The binder, an antibody Fv, covered a patch of helices and loops on methylmalonyl-CoA mutase from Candidatus Poseidoniales, possibly a single domain of the enzyme. The patch had acidic side chains in one region, basic ones in another, and a glycine-rich tail at the end of the chain. Every structure and effect on binding described here was computed, not measured.

Target sequence: MKENNEFKRSLRVLLAKPGLDGHDRGIKIVARALRDSGAEVIYLGLRSSIDAIVSAAVEEDVDVLGLGFHSGGHLWLVRDVVLSFEQMGVSQIPLAIGGTIPVNEEEQLRQAGVAKVFPVGSKIDDIVKGFFCLGGSGER

Starting design: VH: EVQLQQSGAELARPGASVKLSCKASGYSSTIRYMQWVKQRPGQGLEWIGAINIRRGTARYIQNFKGKATLTADKSSSTAYMQLSSLASEDSAVYYCARFAPYNSGYGKEYWGQGTSVTVSS VL: DIVMTQSPASLSMAIGEKVTIRCITSTDILEYLNWYQQKPGEPPKLLISEATRLEPGVPSRFSSSGYGTDFVFTIENMLSEDVADYYCLQLLDTPRTFGGGTKLEIK

Computed backbone of the complex, before any changes:
């Protein structure tokens, strides 16, 4: 049995699909892959409000917040997430977004506060590595 | 704007210990991880480790386990690095930093000005 | 630990020439590579993140390409203010590891 460093914590991730987007298959696959790689994953499900997402991420002390988009509206929702963190007066948690993201909007999303964009077609294993990188615990 | 302000230069004897500080000011609540980097005179950059300021948990490259100890004071947004059993090879400039993209939100990378440590007999 | 092999260790170029610096990694790091410039007495300055993303305010004569294990940093039309040391850094895994550096001088 490999002894765990008792001062290391598993990567904790919150995943959600905000807004009116009803598509959840991809984000559930990501959730499973992250769990299989040793992360603790909190999945809030579909259509959670921005305030609920941010409050949960803060209350659960997550390392990374992941948002999935399929039907657009992602830039406005990201801006609302950032504003919600500011209104709570707490550190913004690294934000990753995935789904149908136009290439020409990636820089706008980065400037709005997104740490990483995972467009459609990203390999699941690469998405997992990205989350561990964002959380500062890339060690397996 | 976030600024990382490091403590002043240190002059120490072999075998002593020093404790360096790195205080985040400005919009400092956005710093979750603080990185530490060593640079000996005329040499390259060497990553030492990182600390999660909120949790106080740290990671180190193998060469610095037992040499460096990272701690943090969440209430003052200050990270610390203690160097123990100082030897001449520990004479260097030590930087603290927030690397992109780990500390998202505003997406910027920040470096302290560096602290010079000189170990002399 | 991921080994970063940066070449060349030093480079002497004339004003206006093209500078090329290479960073080879021991394992696939995807796009998780940064490029830094460091001038004497200063901390490193981030120029390029995620292998190809030019940071705001960095002149367009700087660029980088690559993915996986082979990365190339380029300065088009070198200027005197480009004299510095340059480093790559991988951020995929801990421990973080720097390349050995490249000292760039005017010929």

Heavy and light chain residues carry the prefixes H: and L:, and target residues have no prefix. Numbering is sequential along each chain and follows no antibody scheme.

In the starting model, H:Arg54 and H:Arg55 met the acidic region at Asp61 and Asp63. L:Glu31 and L:Glu50 formed salt bridges with Lys116, the latter also with Arg110. H:Tyr102 and L:Tyr32 lay against Cys133, just before the tail.

Round 1 changed L:Tyr32 to Asp in CDR-L1, removing a ring that rested on Cys133. The predicted verdict was greatly reduced binding, and the start remained the running best. The variant could not be placed reliably on the target. A short, charged side chain probably could not replace an aromatic face against the largely nonpolar cysteine.

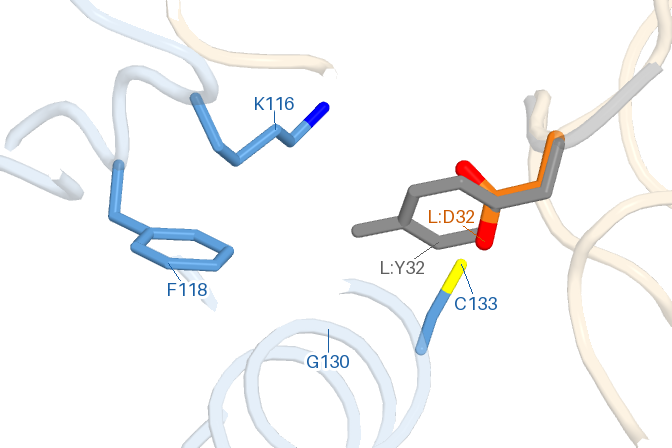
L:Tyr32 to Asp, laid onto the earlier pose near Lys116, Phe118 and Cys133, with the old side chain gray, the new one orange and target residues blue. In every panel, a dashed line is a polar contact in that particular model; a bond that most other predictions lack is treated as absent in the text.

Round 2 combined H:Thr30 to Asn in CDR-H1 with L:Asp93 to Glu in CDR-L3. The threonine had grazed Ser91, and the aspartate had rested on Gly138. As modeled, the pair appeared to enhance binding, and both were carried forward. H:Asn30 lay against Gln92 and hydrogen-bonded to it through its own backbone, while L:Glu93 stayed on Gly138. L:Thr94 gained a bond to the Ser137 backbone, though H:Tyr102 left Cys133. A closer fit to both target loops may have helped, but neither mutation could be credited alone.

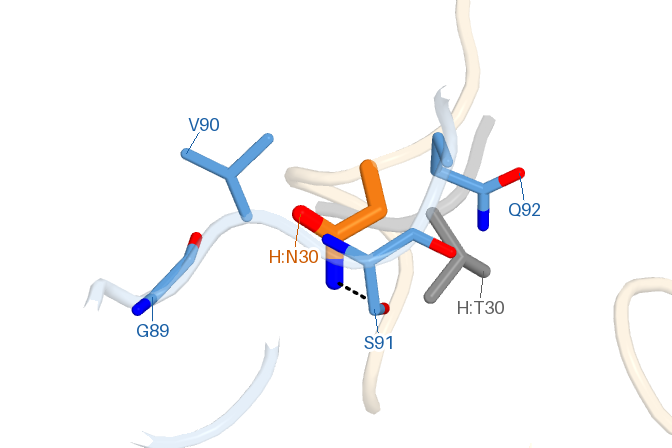
H:Thr30 to Asn beside Val90, Ser91 and Gln92.

Round 3 paired H:Ser29 to Tyr with H:Gly105 to Pro in CDR-H3. The serine had no lasting contact, while the glycine shared a backbone hydrogen bond with Arg110. With both applied, predicted binding persisted about unchanged, and neither was kept. H:Tyr29 reached Val90, but the proline, which has no backbone NH to donate, only brushed Arg110 and Gln111. H:Arg55 also lost its salt bridge to Asp61, so gains and losses may have canceled.

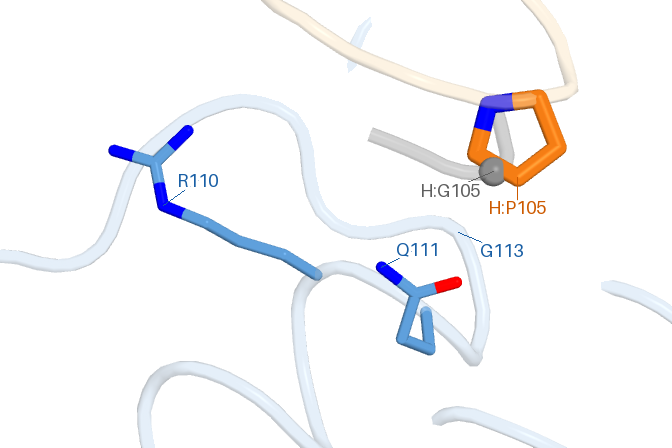
H:Gly105 to Pro beside Arg110, Gln111 and Gly113.

Round 4 brought H:Pro101 to Arg together with H:Gly105 to Pro, both in CDR-H3. The old proline had only skimmed Cys133, and the glycine was bonded to the Arg110 backbone. This combination was predicted to help binding and became the running best. The pose shifted: H:Arg101 hydrogen-bonded to the backbones of Cys133 and Leu134, H:Pro105 settled against Gln111, and L:Arg53 gained a salt bridge to Glu106. Arginine suits the exposed carbonyls at a helix end, which may have contributed, although it was never tested alone.

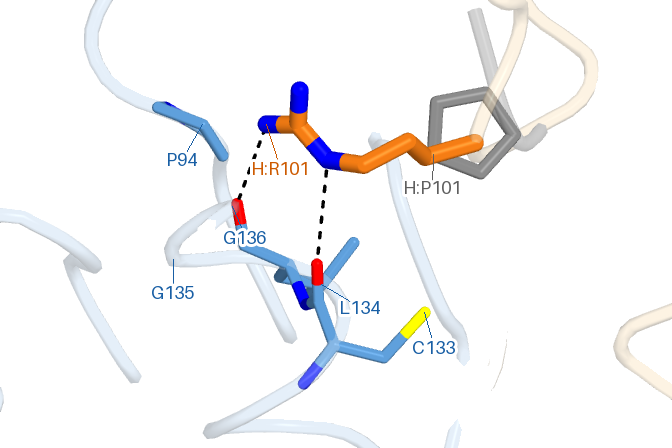
H:Pro101 to Arg near Cys133, Leu134, Gly135 and Gly136.

Round 5 joined H:Gly56 to Ser in CDR-H2 with L:Tyr32 to Asp. The glycine had lightly touched Asn5, and the tyrosine still covered Cys133. The computed outcome was a large loss of binding, and both were dropped. No dependable pose emerged. Because the aspartate had done similar damage alone in round 1, it was the likely cause, leaving the serine's effect unknown.

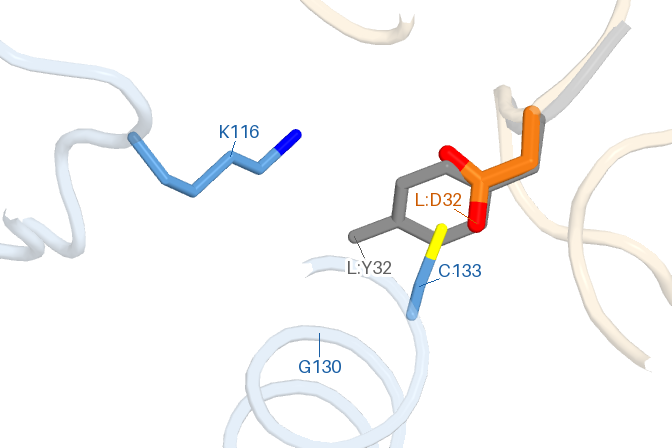
L:Tyr32 to Asp, laid onto the earlier pose near Lys116, Gly130 and Cys133.

Round 6 changed H:Ser28 to Thr, at a CDR-H1 position with no lasting target contact. Binding was predicted to hold steady, and the running best stood. The threonine did not engage the target either, although nearby H:Asn30 gained a bond to the Gln92 backbone. An extra methyl group away from the interface presumably mattered little.

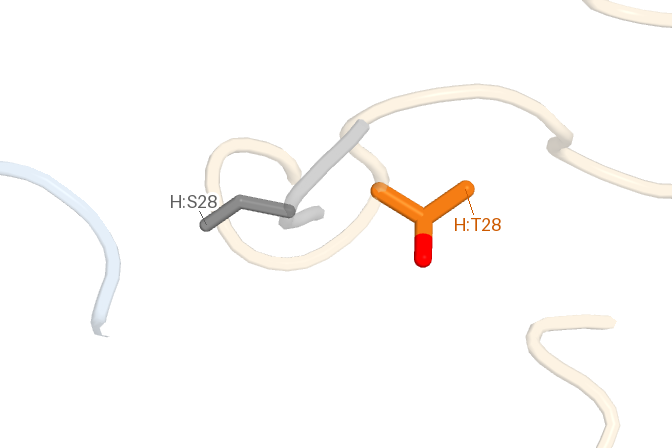
H:Ser28 to Thr, with the old binder laid onto the new pose and no target residue close enough to draw.

Round 7 changed H:Pro105 to Asp, replacing the ring that sat against Gln111. The computed verdict was sharply reduced binding, so the proline stayed. The model found no convincing arrangement of the complex. Since glycine had also served here, rigidity alone seemed an incomplete explanation. The site may have had little tolerance for a protruding polar group.

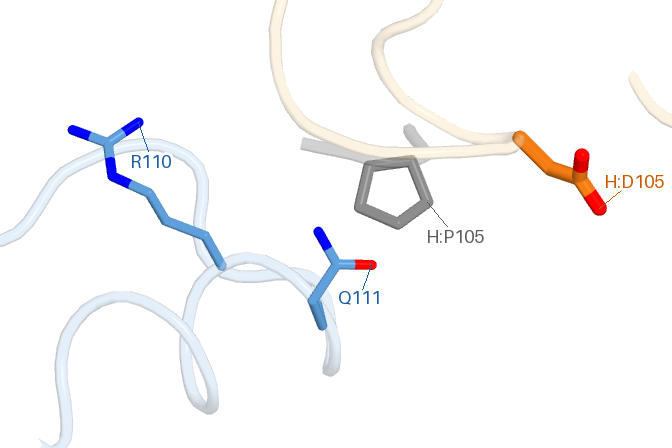
H:Pro105 to Asp, laid onto the earlier pose beside Arg110 and Gln111.

Round 8 changed H:Asn103 to His in CDR-H3, where the asparagine's backbone hydrogen-bonded to Arg110. In the model this appeared to enhance binding, and it joined the running best. The backbone bond remained, and the differences lay at the target's tail. H:Tyr33 and H:Ala50 closed against Glu139 and H:Gln35 hydrogen-bonded to it, while L:Glu93 let go of Gly138 and L:Arg96 of Gly136. Histidine may have subtly reseated the loop, but its own contacts did not explain the gain.

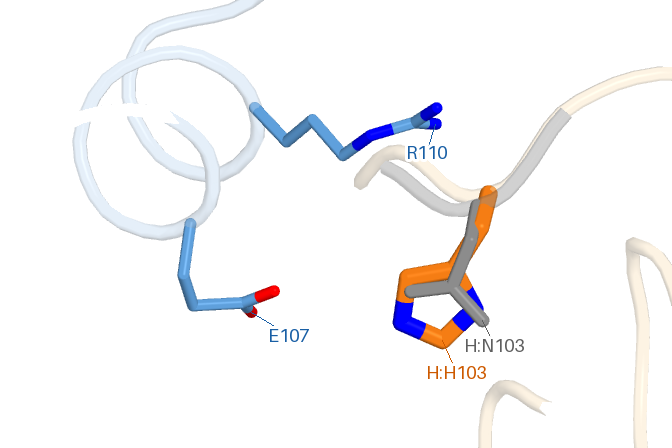
H:Asn103 to His near Glu107 and Arg110.

Round 9 combined H:Ser29 to Tyr with L:Thr94 to Glu in CDR-L3. The serine made no stable contact, whereas the threonine bonded to the Ser137 backbone and lay against Glu139. With these applied, binding was expected to stay about the same, and neither was adopted. H:Tyr29 made a backbone hydrogen bond to Ser91, while L:Glu94 only grazed Gly136 and Gly138. Glu139 parted from H:Tyr33, H:Gln35 and H:Ala50, perhaps repelled by the new acid. Fresh contacts, including a bond from H:Tyr106 to Glu86, may have compensated.

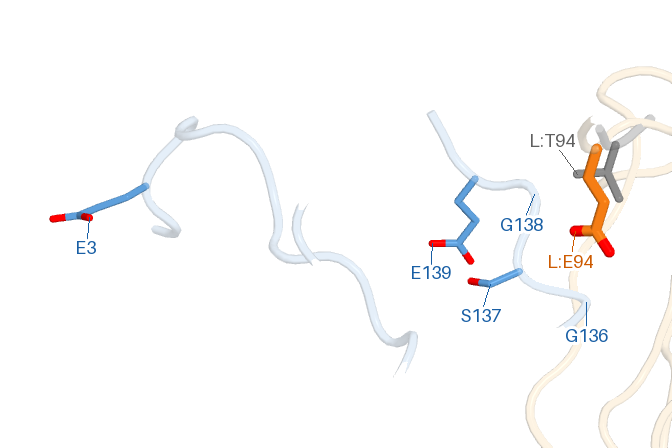
L:Thr94 to Glu beside Gly136, Ser137, Gly138 and Glu139.

Round 10 paired H:Pro105 to His with L:Leu30 to Gln in CDR-L1. The proline had rested on Gln111 and the leucine on Lys129. The pair was predicted to hurt binding badly and was discarded. No trustworthy pose remained. Histidine may have crowded a site suited to compact residues, and glutamine may have matched the lysine's hydrocarbon stem less well, but the effects could not be separated.

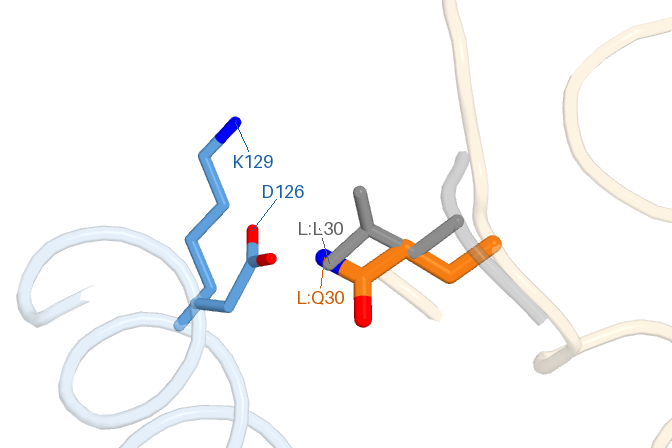
L:Leu30 to Gln near Asp126 and Lys129.

Round 11 revisited H:Pro105 to Asp, now with H:His103 present and the proline still against Gln111. The predicted outcome was a large loss of binding, leaving the running best in place. Again the complex could not be modeled with confidence. The same result in both backgrounds strengthened the inference that aspartate fitted this position poorly.

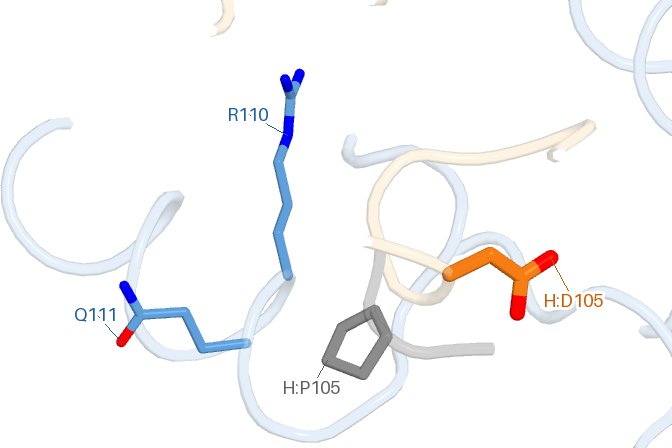
H:Pro105 to Asp beside Arg110 and Gln111.

Round 12 combined H:Asn30 to Thr, a reversion, with L:Thr94 to Glu. The asparagine had rested on Ser91, and L:Thr94 had engaged Ser137 and Glu139. Computed binding held steady, and the running best was retained. H:Thr30 only brushed Ser91, L:Glu94 lay on Gly138, and Glu139 lost the same heavy chain partners as in round 9. This suggested that neither the asparagine nor that grip on Glu139 was essential.

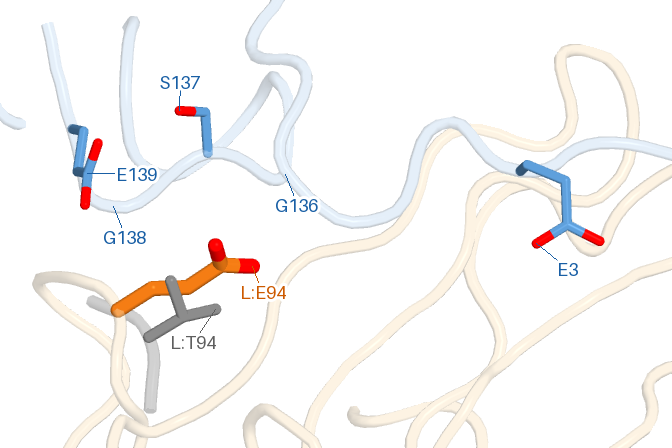
L:Thr94 to Glu near the tail residues Ser137, Gly138 and Glu139.

Round 13 joined H:Tyr106 to Glu in CDR-H3 with L:Leu92 to Ala in CDR-L3. The tyrosine had nestled against Val82, Gln92 and Gly113, and the leucine's backbone had bonded to Ser137. The predicted verdict was much weaker binding, and both were set aside. The variant had no reliable placement. Trading an aromatic ring for an acid near Val82 and Glu86 was a plausible cause, though the smaller alanine could also have unsettled its loop.

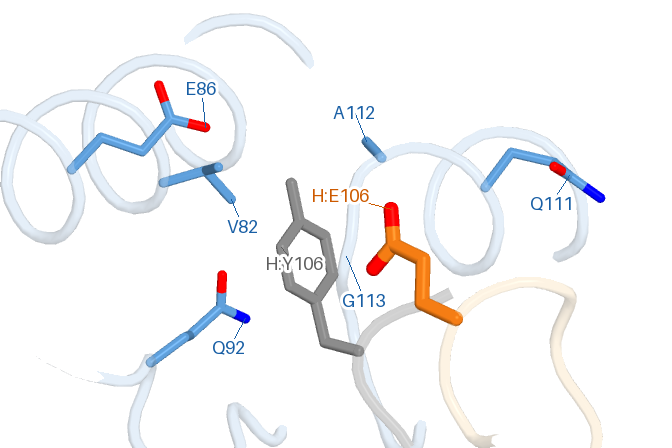
H:Tyr106 to Glu near Val82, Glu86, Gln92 and Gly113.

Round 14 paired H:Ser104 to Thr in CDR-H3 with L:Glu93 to Thr. The serine had lightly touched Arg110, Gly113 and Val114, and the glutamate had skimmed Ser137. Together they appeared to impair modeled binding severely, and neither was kept. Both threonines made similarly faint contacts, with H:Thr104 also reaching Ala115. However, H:His103 lost its bond to Arg110, L:Leu92 its bond to Ser137, and L:Arg53 its salt bridge to Glu106. Either branched side chain might have distorted its loop and displaced its neighbors.

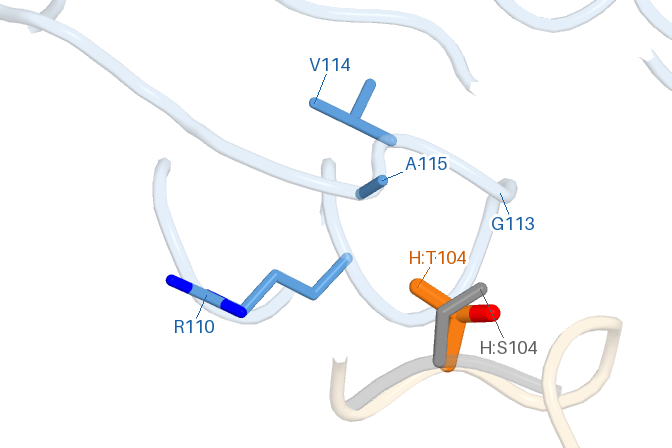
H:Ser104 to Thr near Arg110, Gly113, Val114 and Ala115.

Round 15 combined H:Arg55 to Lys in CDR-H2 with H:Arg101 to Glu. H:Arg55 had bridged to Asp61 and Asp63 while lying against the like-charged Arg9, and H:Arg101 had bonded to the backbones of Cys133 and Leu134. With both applied, predicted binding was essentially unchanged, and the arginines stayed. The lysine kept Asp63 and Arg9 but lost Asp61, and the glutamate only grazed Cys133 and Gly136. New hydrogen bonds from CDR-H1 to Ser91 and Gln92 may have offset the losses. H:Arg101 thus looked less essential than round 4 had suggested.

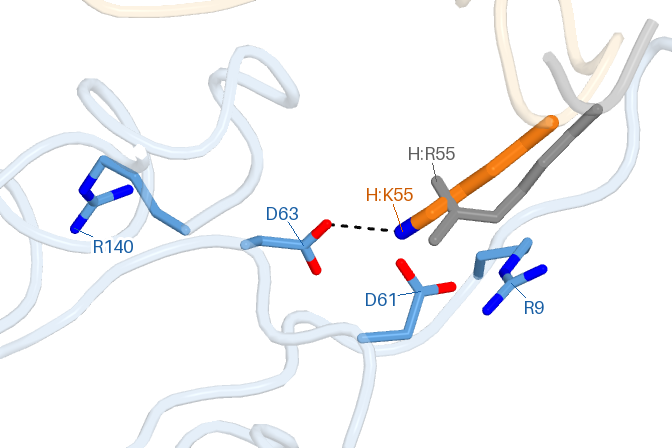
H:Arg55 to Lys near Arg9, Asp61 and Asp63.

Round 16 changed H:His103 to Ser, at the position whose backbone bonded to Arg110. This was predicted to hurt binding, so the histidine was retained. Serine kept the bond, and H:Arg32 even gained a salt bridge to Asp61, so the contacts did not account for the decline. Histidine had now outperformed both smaller polar residues, hinting that its size or shape supported the loop.

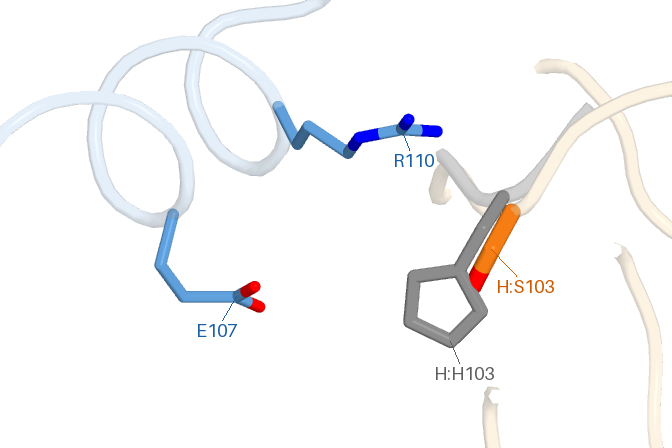
H:His103 to Ser near Glu107 and Arg110.

Round 17 changed L:Glu31 to Gly in CDR-L1, removing a salt bridge partner of Lys116. The computed outcome was a large loss of binding, and the mutation was not adopted. Glycine made no lasting contact, and the bonds from H:Arg59 to Gly138 and from L:Leu92 to Ser137 also vanished. The charge pair probably helped anchor the light chain, though added loop flexibility may have contributed.

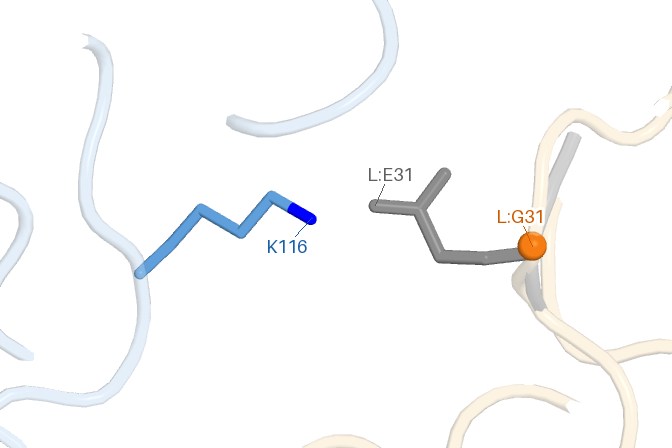
L:Glu31 to Gly beside Lys116.

The best design overall came from round 8 and carried H:Thr30 to Asn, H:Pro101 to Arg, H:Asn103 to His, H:Gly105 to Pro and L:Asp93 to Glu. Its predicted binding was far better than that of the start, with moderate confidence in the modeled interface.

Final design: VH: EVQLQQSGAELARPGASVKLSCKASGYSSNIRYMQWVKQRPGQGLEWIGAINIRRGTARYIQNFKGKATLTADKSSSTAYMQLSSLASEDSAVYYCARFARYHSPYGKEYWGQGTSVTVSS VL: DIVMTQSPASLSMAIGEKVTIRCITSTDILEYLNWYQQKPGEPPKLLISEATRLEPGVPSRFSSSGYGTDFVFTIENMLSEDVADYYCLQLLETPRTFGGGTKLEIK

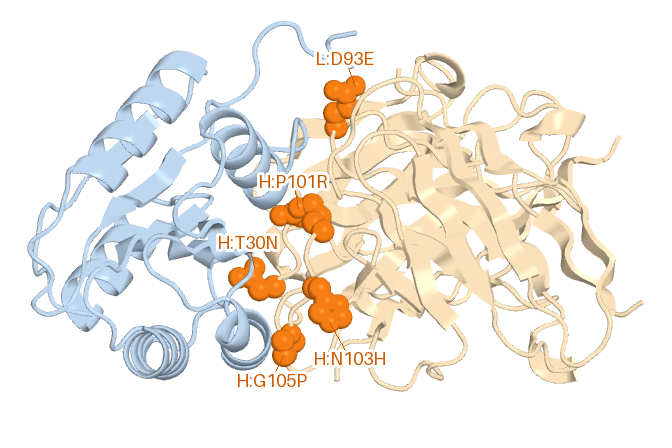
The whole final complex, with the target pale blue, the binder pale orange and the side chains that differ from the start as orange spheres.

For this target, the predictions favored an acid at L:31 facing Lys116, an aromatic ring at L:32 against Cys133, and histidine over asparagine or serine at H:103 beside Arg110. They also favored a compact residue at H:105, with proline resting on Gln111. Evidence from paired mutations supported, less firmly, keeping tyrosine at H:106 against Val82, leucine at L:30 against Lys129, and serine at H:104. The models also placed basic residues at H:54 and H:55 opposite Asp61 and Asp63, and an acid at L:50 between Arg110 and Lys116, though those charges were never removed.

Positions H:28 to H:30, H:101 and L:94 appeared more forgiving, and extra contacts with the tail were no dependable guide to predicted binding. The changes to avoid were aspartate at L:32 or H:105 and glycine at L:31, along with the paired mutations that put histidine at H:105, glutamate at H:106 or threonine at H:104.